The target is a thiolation domain from Actinomycetes.

Target sequence: MNLQDQKAPDRVAVLTEIWRKVLGKPDLDENSDLFENDGSSLHVLQITGMIHDALGVDVKLRHVFSYTSPRSLSDFLEGELGQGDTGANGTRK

Starting minibinder sequence: GPSPAERAAQLSTYLTQMEEAEPILKRYLEEEKKETDDQEHLERLEREIRKHGAERRRVAKELAAVQ

Backbone model:
């Protein structure tokens, strides 16, 4: 039950701050693409470590290379965290 | 401007980060080869690792020039 079933909005905010800190760009938002904002493979590695520290989840480098914005990675993580078959549809809003 | 010691410290921090990351990226490539057959993905990852090595060498050269 501790999957932070009510922390999905916080996850996007946490990931956005990680992008801002790693890239040194305070203006980034949840849709900012890592590689369009001067990201590199070093940054991908740093992001995985910061995600582990902030959210307690182990993200593979493959997933950060594939889901390159805070929102897209958050959506992927929502599906992987075990609540994936229902609450992620966001149809109500 | 910035002192040579300050610039050397900044470059040394970058170089350490790049040196630490490089074997991790190379090991990650080896693991990906075992877990996926997506050749286009593997080739892109190899290219990113080569870019990392080139940048590491550039940073090392700049550090030597400041010292």
């Amino acid at each position: 039950m501790n999957l932070q079933d009510q922390k999905a909005p916080d996850r996007v905010a946490v990931l956005t701050e990680i992008w801002r800190k790693v890239l040194g760009k305070p203006d980034l938002d949840e849709n900012s693409d890592l590689f369009e904002n001067d990201g590199s493979s070093l940054h991908v590695l740093q992001i995985t470590g910061m995600i582990h520290d902030a959210l307690g989840v182990d993200v593979k480098l493959r997933h950060v290379f594939s889901y390159t914005s805070p929102r897209s990675l958050s959506d992927f993580l929502e599906g992987e965290l075990g609540q994936g078959d229902t609450g992620a549809n966001g149809t109500r809003k | 401007g910035p002192s040579p010691a300050e610039r050397a410290a900044q470059l040394s921090t970058y170089l350490t980060q790049m040196e630490e990351a490089e074997p991790i990226l190379k090991r990650y490539l080896e693991e990906e080869k075992k877990e996926t057959d997506d050749q286009e993905h593997l080739e892109r990852l190899e290219r990113e690792i080569r870019k990392h090595g080139a940048e590491r060498r550039r940073v090392a050269k700049e550090l030597a020039a400041v010292q």

All structures and binding effects here are computed rather than measured, and could be mistaken.

Might the binder's E32Q variant be expected to bind the target more poorly?

Prediction: Yes, poorer binding is expected. E32, on the binder's first helix, forms a salt bridge with target R62. Glutamine has a similar size but no charge, and the candidate has no dependable pose on the target, which suggests that the charge matters. The starting design remains the running best, the base for each candidate until one improves on it.

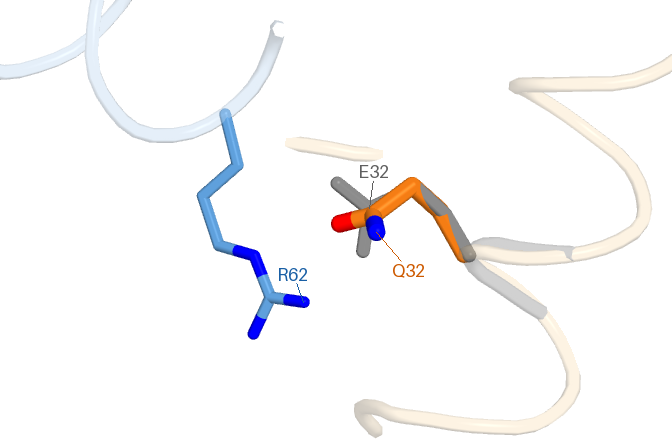
E32Q beside target R62, with the old side chain in gray, the new one in orange and the target in blue. In every panel, a dashed line is a polar contact in that particular model; the text goes by what most predictions agree on, which may be fewer bonds.

Which better describes the A21I variant: a stronger binder than the running best, or a weaker one?

Prediction: A weaker one. A21, on the binder's first helix, only grazes target L42 and L45. Isoleucine offers those leucines more nonpolar surface, yet the binder's placement becomes uncertain. There may be too little room for a branched side chain.

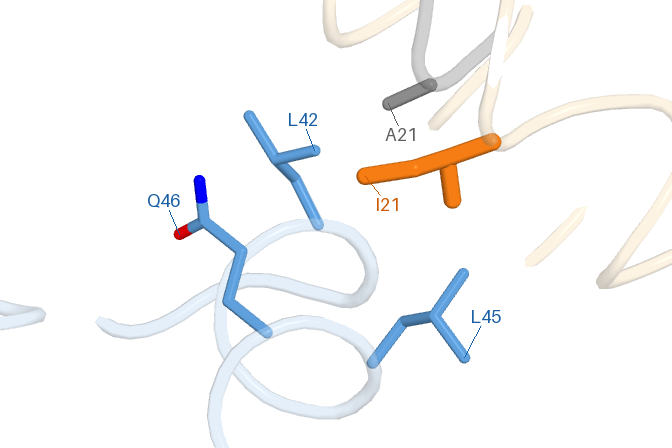
A21I with target L42, L45 and Q46.

Can you tell whether I24W+E32W damages the interface between this binder and the target?

Prediction: Yes, binding likely suffers greatly. On the binder's first helix, I24 rests against target L45 while E32 pairs with target R62. The tryptophans add bulk at both sites and remove the charge, and no reliable complex emerges. This candidate alone cannot divide the blame between them.

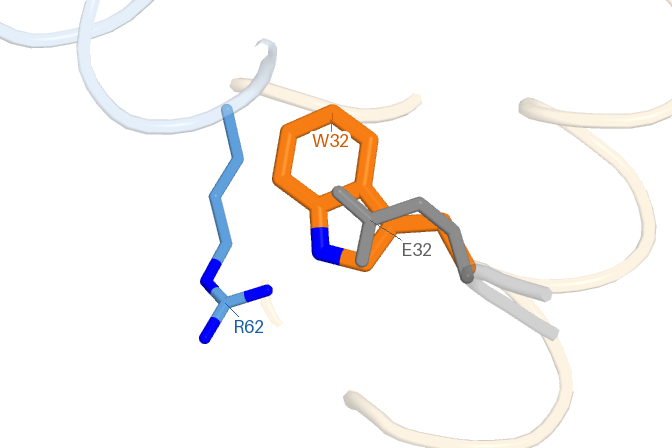
The E32W change near target R62.

Might the binder's L45W variant be expected to bind more poorly?

Prediction: Yes, it should bind less well. The binder's own L45, on its second helix, lies against target F65. Tryptophan can pair well with an aromatic ring, but here it leaves the pose unresolved, perhaps because it is too large for the space.

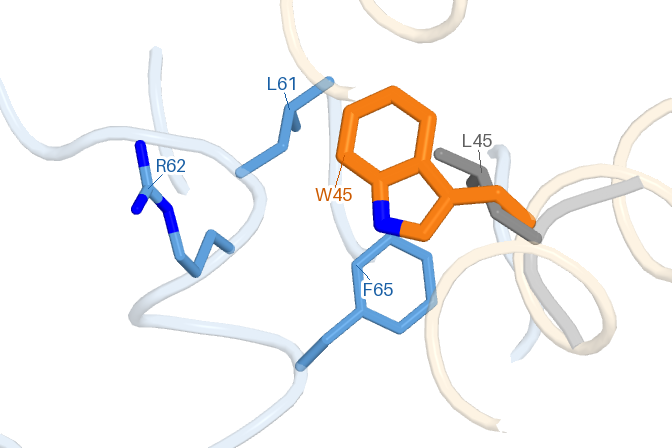
Binder change L45W with target L61, R62 and F65.

Is the I24L variant better described as a stronger binder than the running best, or a weaker one?

Prediction: A weaker one. Leucine matches isoleucine in size and nonpolar character but branches at a different carbon. Binder I24 fits against target L45, whereas the leucine candidate cannot be placed with confidence. Shape seems to count at this position.

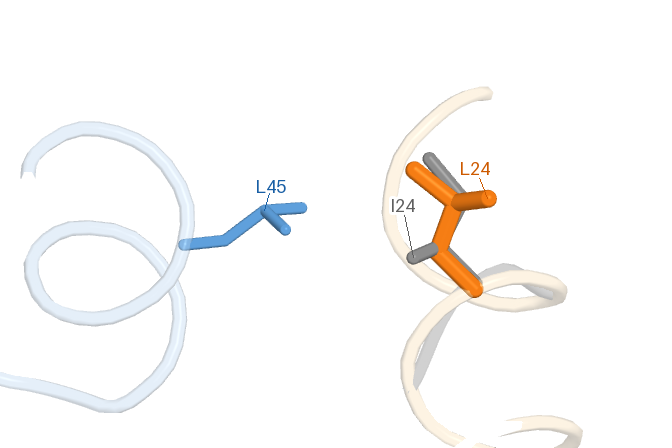
I24L next to target L45.

Would you say that A21W damages the interface?

Prediction: Yes, binding likely suffers. The light touch of binder A21 on target L42 and L45 gives way to an uncertain arrangement. Both isoleucine and tryptophan fare worse than alanine, which supports the idea that this spot is cramped.

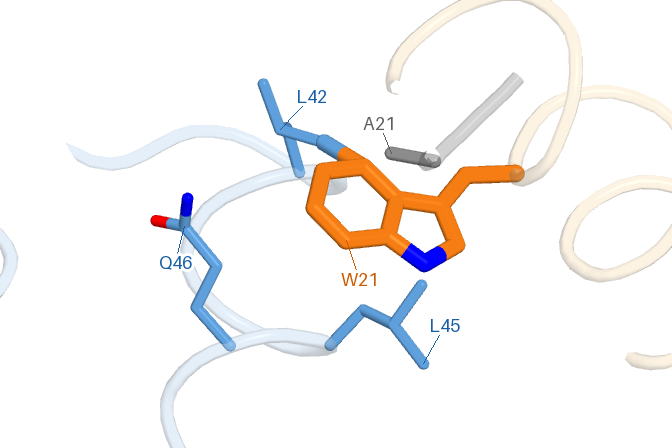
A21W with target L42, L45 and Q46.

Should we expect the Y28W+E32M variant to bind the target more poorly?

Prediction: Yes, poorer binding is expected. Y28, on the binder's first helix, lies against target L61 and R62 and hydrogen bonds to the backbone of R62. Tryptophan lacks the tyrosine hydroxyl, and methionine cannot replace the salt bridge of binder E32. Either loss could explain why the candidate has no settled pose.

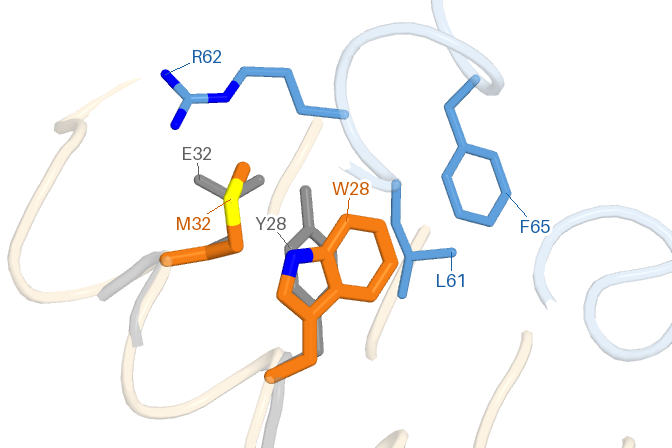
Y28W+E32M with target L61, R62 and F65.

Which better describes the L25Y variant: stronger than the running best, or weaker?

Prediction: Much weaker. L25, on the binder's first helix, sits against target S41. A neighbor as small as serine can let helices approach closely, so a tyrosine ring may disturb their spacing. That remains an inference, since this candidate yields no trustworthy pose.

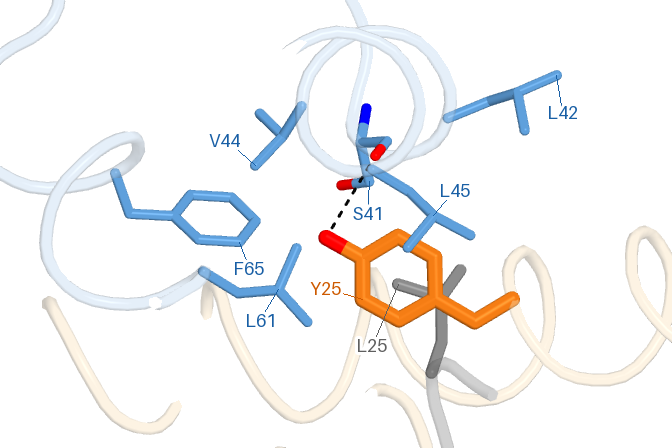
L25Y among target S41, L42, V44, L45, L61 and F65.

Can you tell whether I24M damages the interface?

Prediction: Yes, binding likely suffers. Methionine is nonpolar and flexible, but when it replaces the isoleucine touching target L45, the binder's position becomes doubtful. As with leucine, being hydrophobic does not appear to be enough.

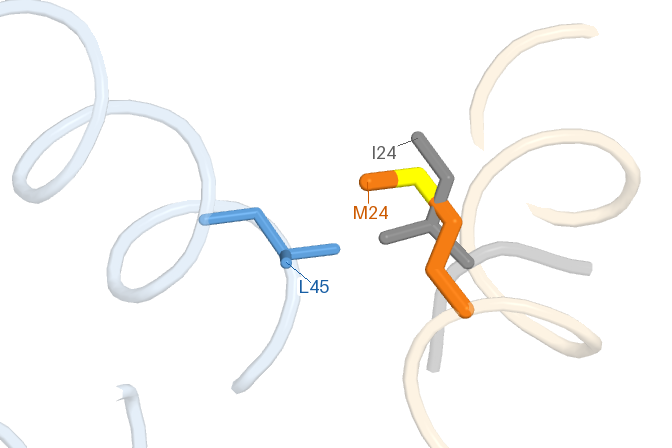
I24M next to target L45.

Might E32W on its own be expected to weaken binding?

Prediction: Yes, weaker binding is expected. Tryptophan cannot form the salt bridge to target R62, and the complex is poorly defined. The setback is smaller than with I24W+E32W, suggesting that I24W does additional harm in that pair.

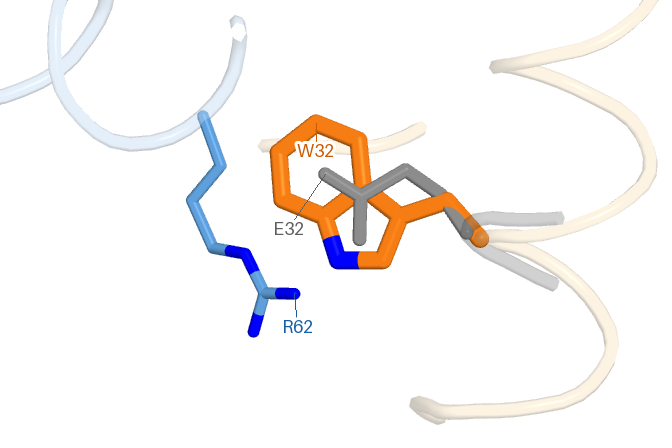
E32W beside target R62.

Is the I24Q+E35K variant a stronger binder than the running best, or a weaker one?

Prediction: A weaker one. Glutamine puts a polar amide where binder I24 meets target L45. Farther along the first helix, binder E35 forms a second salt bridge with target R62, which lysine would tend to repel. No clear pose results, and the two effects cannot be separated.

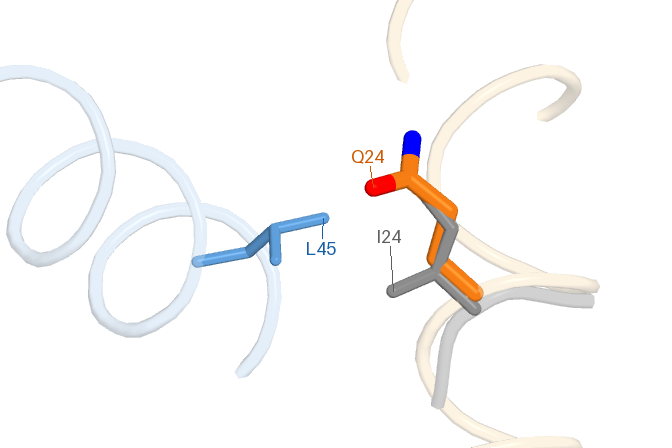
The I24Q change next to target L45.

Would you say that H41F damages the interface?

Prediction: No, it likely benefits binding. H41, on the binder's second helix, makes no consistent contact with the target, whereas phenylalanine settles against target F65. Binder R44 also gains a hydrogen bond to the backbone of F65. The less polar ring probably suits this aromatic patch and helps seat the helix. H41F is carried forward in the new running best.

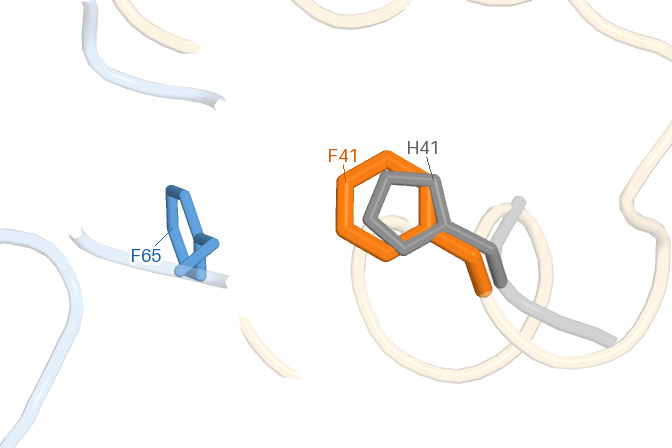
H41F with target F65.

Might adding M18L be expected to make the design bind more poorly?

Prediction: No; it should bind better. M18, on the binder's first helix, only brushes target L42. Leucine packs against it, and neighboring binder Q17 now does so too. A branched, less flexible side chain may fit this nonpolar surface more snugly. The running best now carries M18L+H41F.

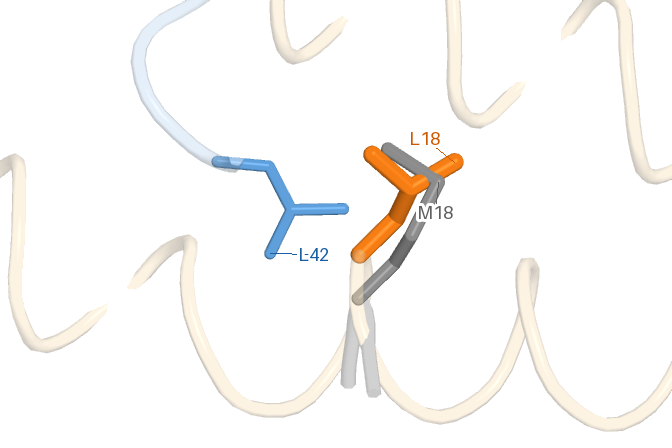
M18L with target L42.

Which better describes the binder's L25P+L45I variant: stronger than the running best, or weaker?

Prediction: Far weaker. In the running best, binder L25 touches target S41 and L45, and binder L45 touches target F65. After the changes, no convincing pose remains. Proline is the natural suspect because it interrupts a helix's backbone hydrogen bonds, though neither change is tested alone.

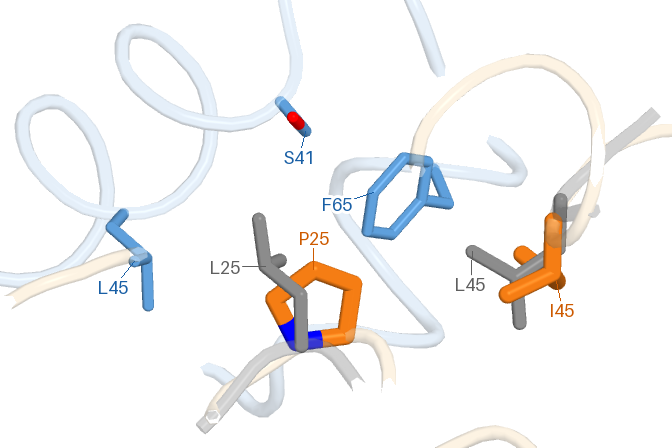
Binder changes L25P+L45I with target S41, L45 and F65.

Can you tell whether E48V damages the interface?

Prediction: Yes, binding likely suffers. E48, on the binder's second helix, lies against target F35 and F65. Valine keeps F65 but trades F35 for target S41, which binder H52 now also touches. The longer glutamate may be useful for reaching both rings, and the new contacts apparently do not make up the difference.

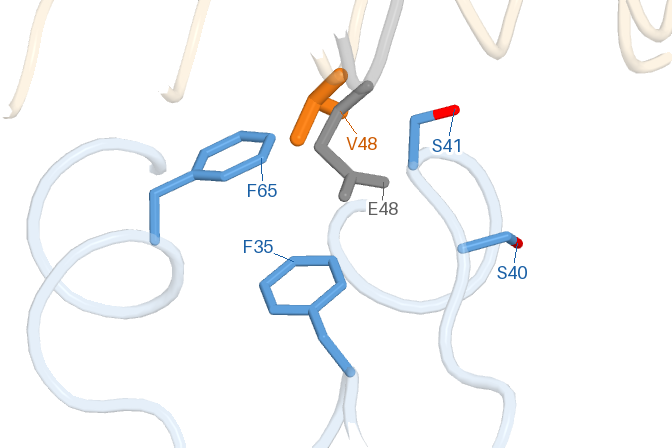
E48V with target F35, S40, S41 and F65.

Should we expect the L25V variant to bind the target more poorly?

Prediction: Yes, it should bind less well. Binder L25 spans target S41 and L45, while valine, one carbon shorter, reaches only S41. The lost nonpolar contact is a plausible cause, and valine's lower preference for helices may add to it.

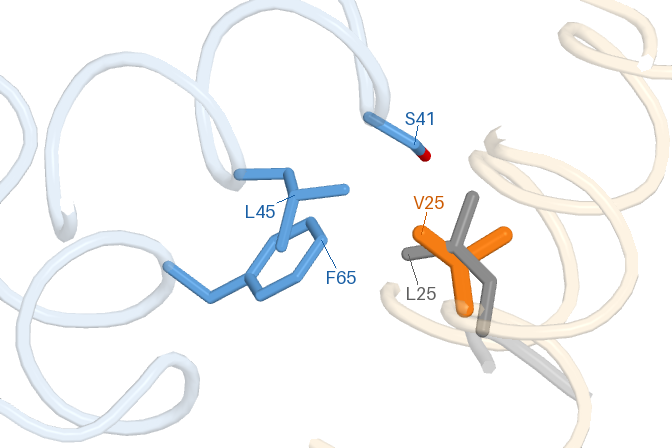
L25V with target S41, L45 and F65.

Is the Y14F+L25Y variant better described as stronger than the running best, or weaker?

Prediction: Weaker. Position 14, on the binder's first helix, touches target L42 with or without its hydroxyl. Binder Y25 keeps leucine's contacts with target S41 and L45, reaches F65 and hydrogen bonds to the backbone of S41. Binder D38 also gains a salt bridge to target R62, and binder H52 meets target S41. These gains do not explain the result. L25Y also fares poorly on the starting design, but a cost from Y14F cannot be excluded.

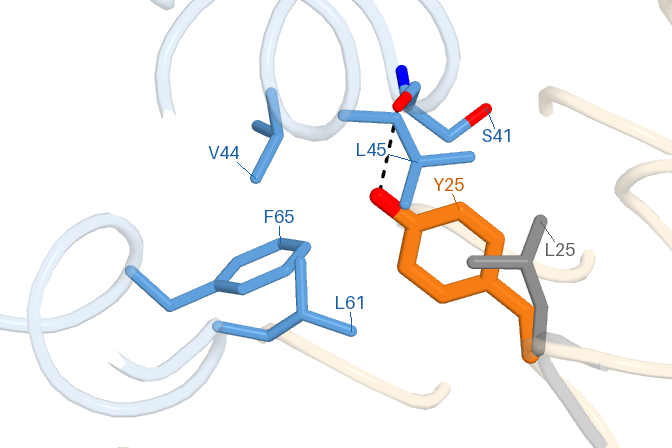
The L25Y change among target S41, V44, L45, L61 and F65.

Would you say that Q17S damages the interface?

Prediction: Yes, binding likely suffers. At this position on the binder's first helix, glutamine and serine both touch target L42, so the contacts offer no clear explanation. The smaller serine may simply cover less of the leucine.

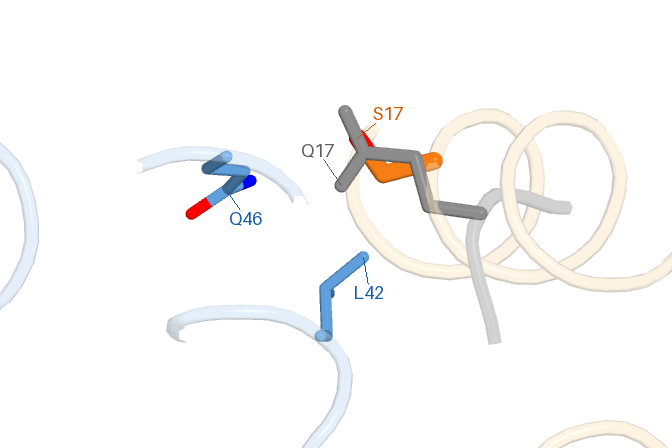
Q17S with target L42 and Q46.

Might the binder's E35Y+L45V variant be expected to bind the target more poorly?

Prediction: No; it should bind far better. Binder E35, despite its salt bridge in the starting design, has no lasting target contact in the running best, and tyrosine there only skims target R62. Valine at binder position 45 keeps leucine's contact with target F65, while binder F41 gains one with target S66. The smaller side chain may let the second helix settle closer, but neither change is isolated, so the credit belongs to the pair. Both are carried forward.

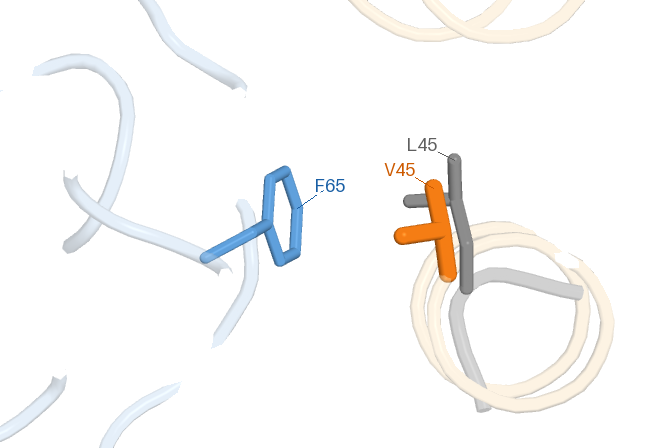
Binder change L45V with target F65.

The best design overall carries M18L+E35Y+H41F+L45V. It is predicted to bind far better than the starting design, with a confidently modelled interface.

Final sequence: GPSPAERAAQLSTYLTQLEEAEPILKRYLEEEKKYTDDQEFLERVEREIRKHGAERRRVAKELAAVQ

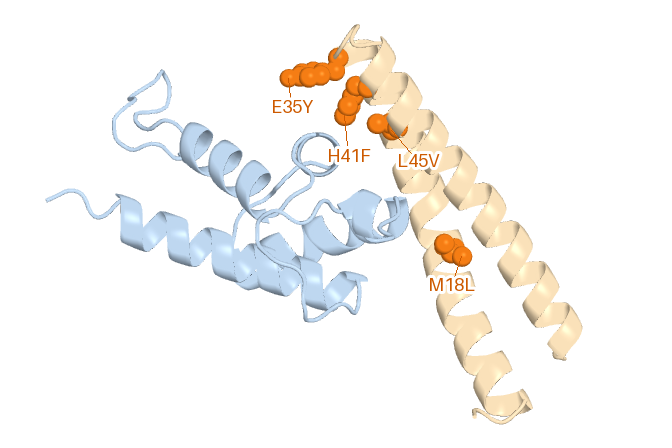
The whole final complex, with the target in pale blue, the binder in pale orange and the side chains that differ from the start as orange spheres.

What, then, does this target want from a binder? Along the target helix bearing S41, L42 and L45, the predictions favor closely fitted side chains. Binder Y14 and Q17 cover target L42, binder I24 meets target L45, and binder L25 meets target S41. From the second helix, binder H52 hydrogen bonds to target S41 and touches L42. Alanine is preferred at binder position 21, and leucine at 18, although its contact with target L42 is not among those that persist in the final model.

Around target L61, R62 and F65, the predictions favor aromatic rings and a negative charge. Binder Y28 lies against all three, and binder E32 forms the salt bridge to R62. Target F65 is further surrounded by the binder's aromatic F41, compact V45 and long E48, with R44 hydrogen bonding to its backbone. Binder V45 is supported only in combination with Y35.

The predictions weigh against bulk at binder positions 21 and 45, losing the charge at 32, shortening 17 or 48, and every replacement tried for I24 and L25, including proline within the helix. They favor side chains of suitable shape and charge over those that merely add contacts.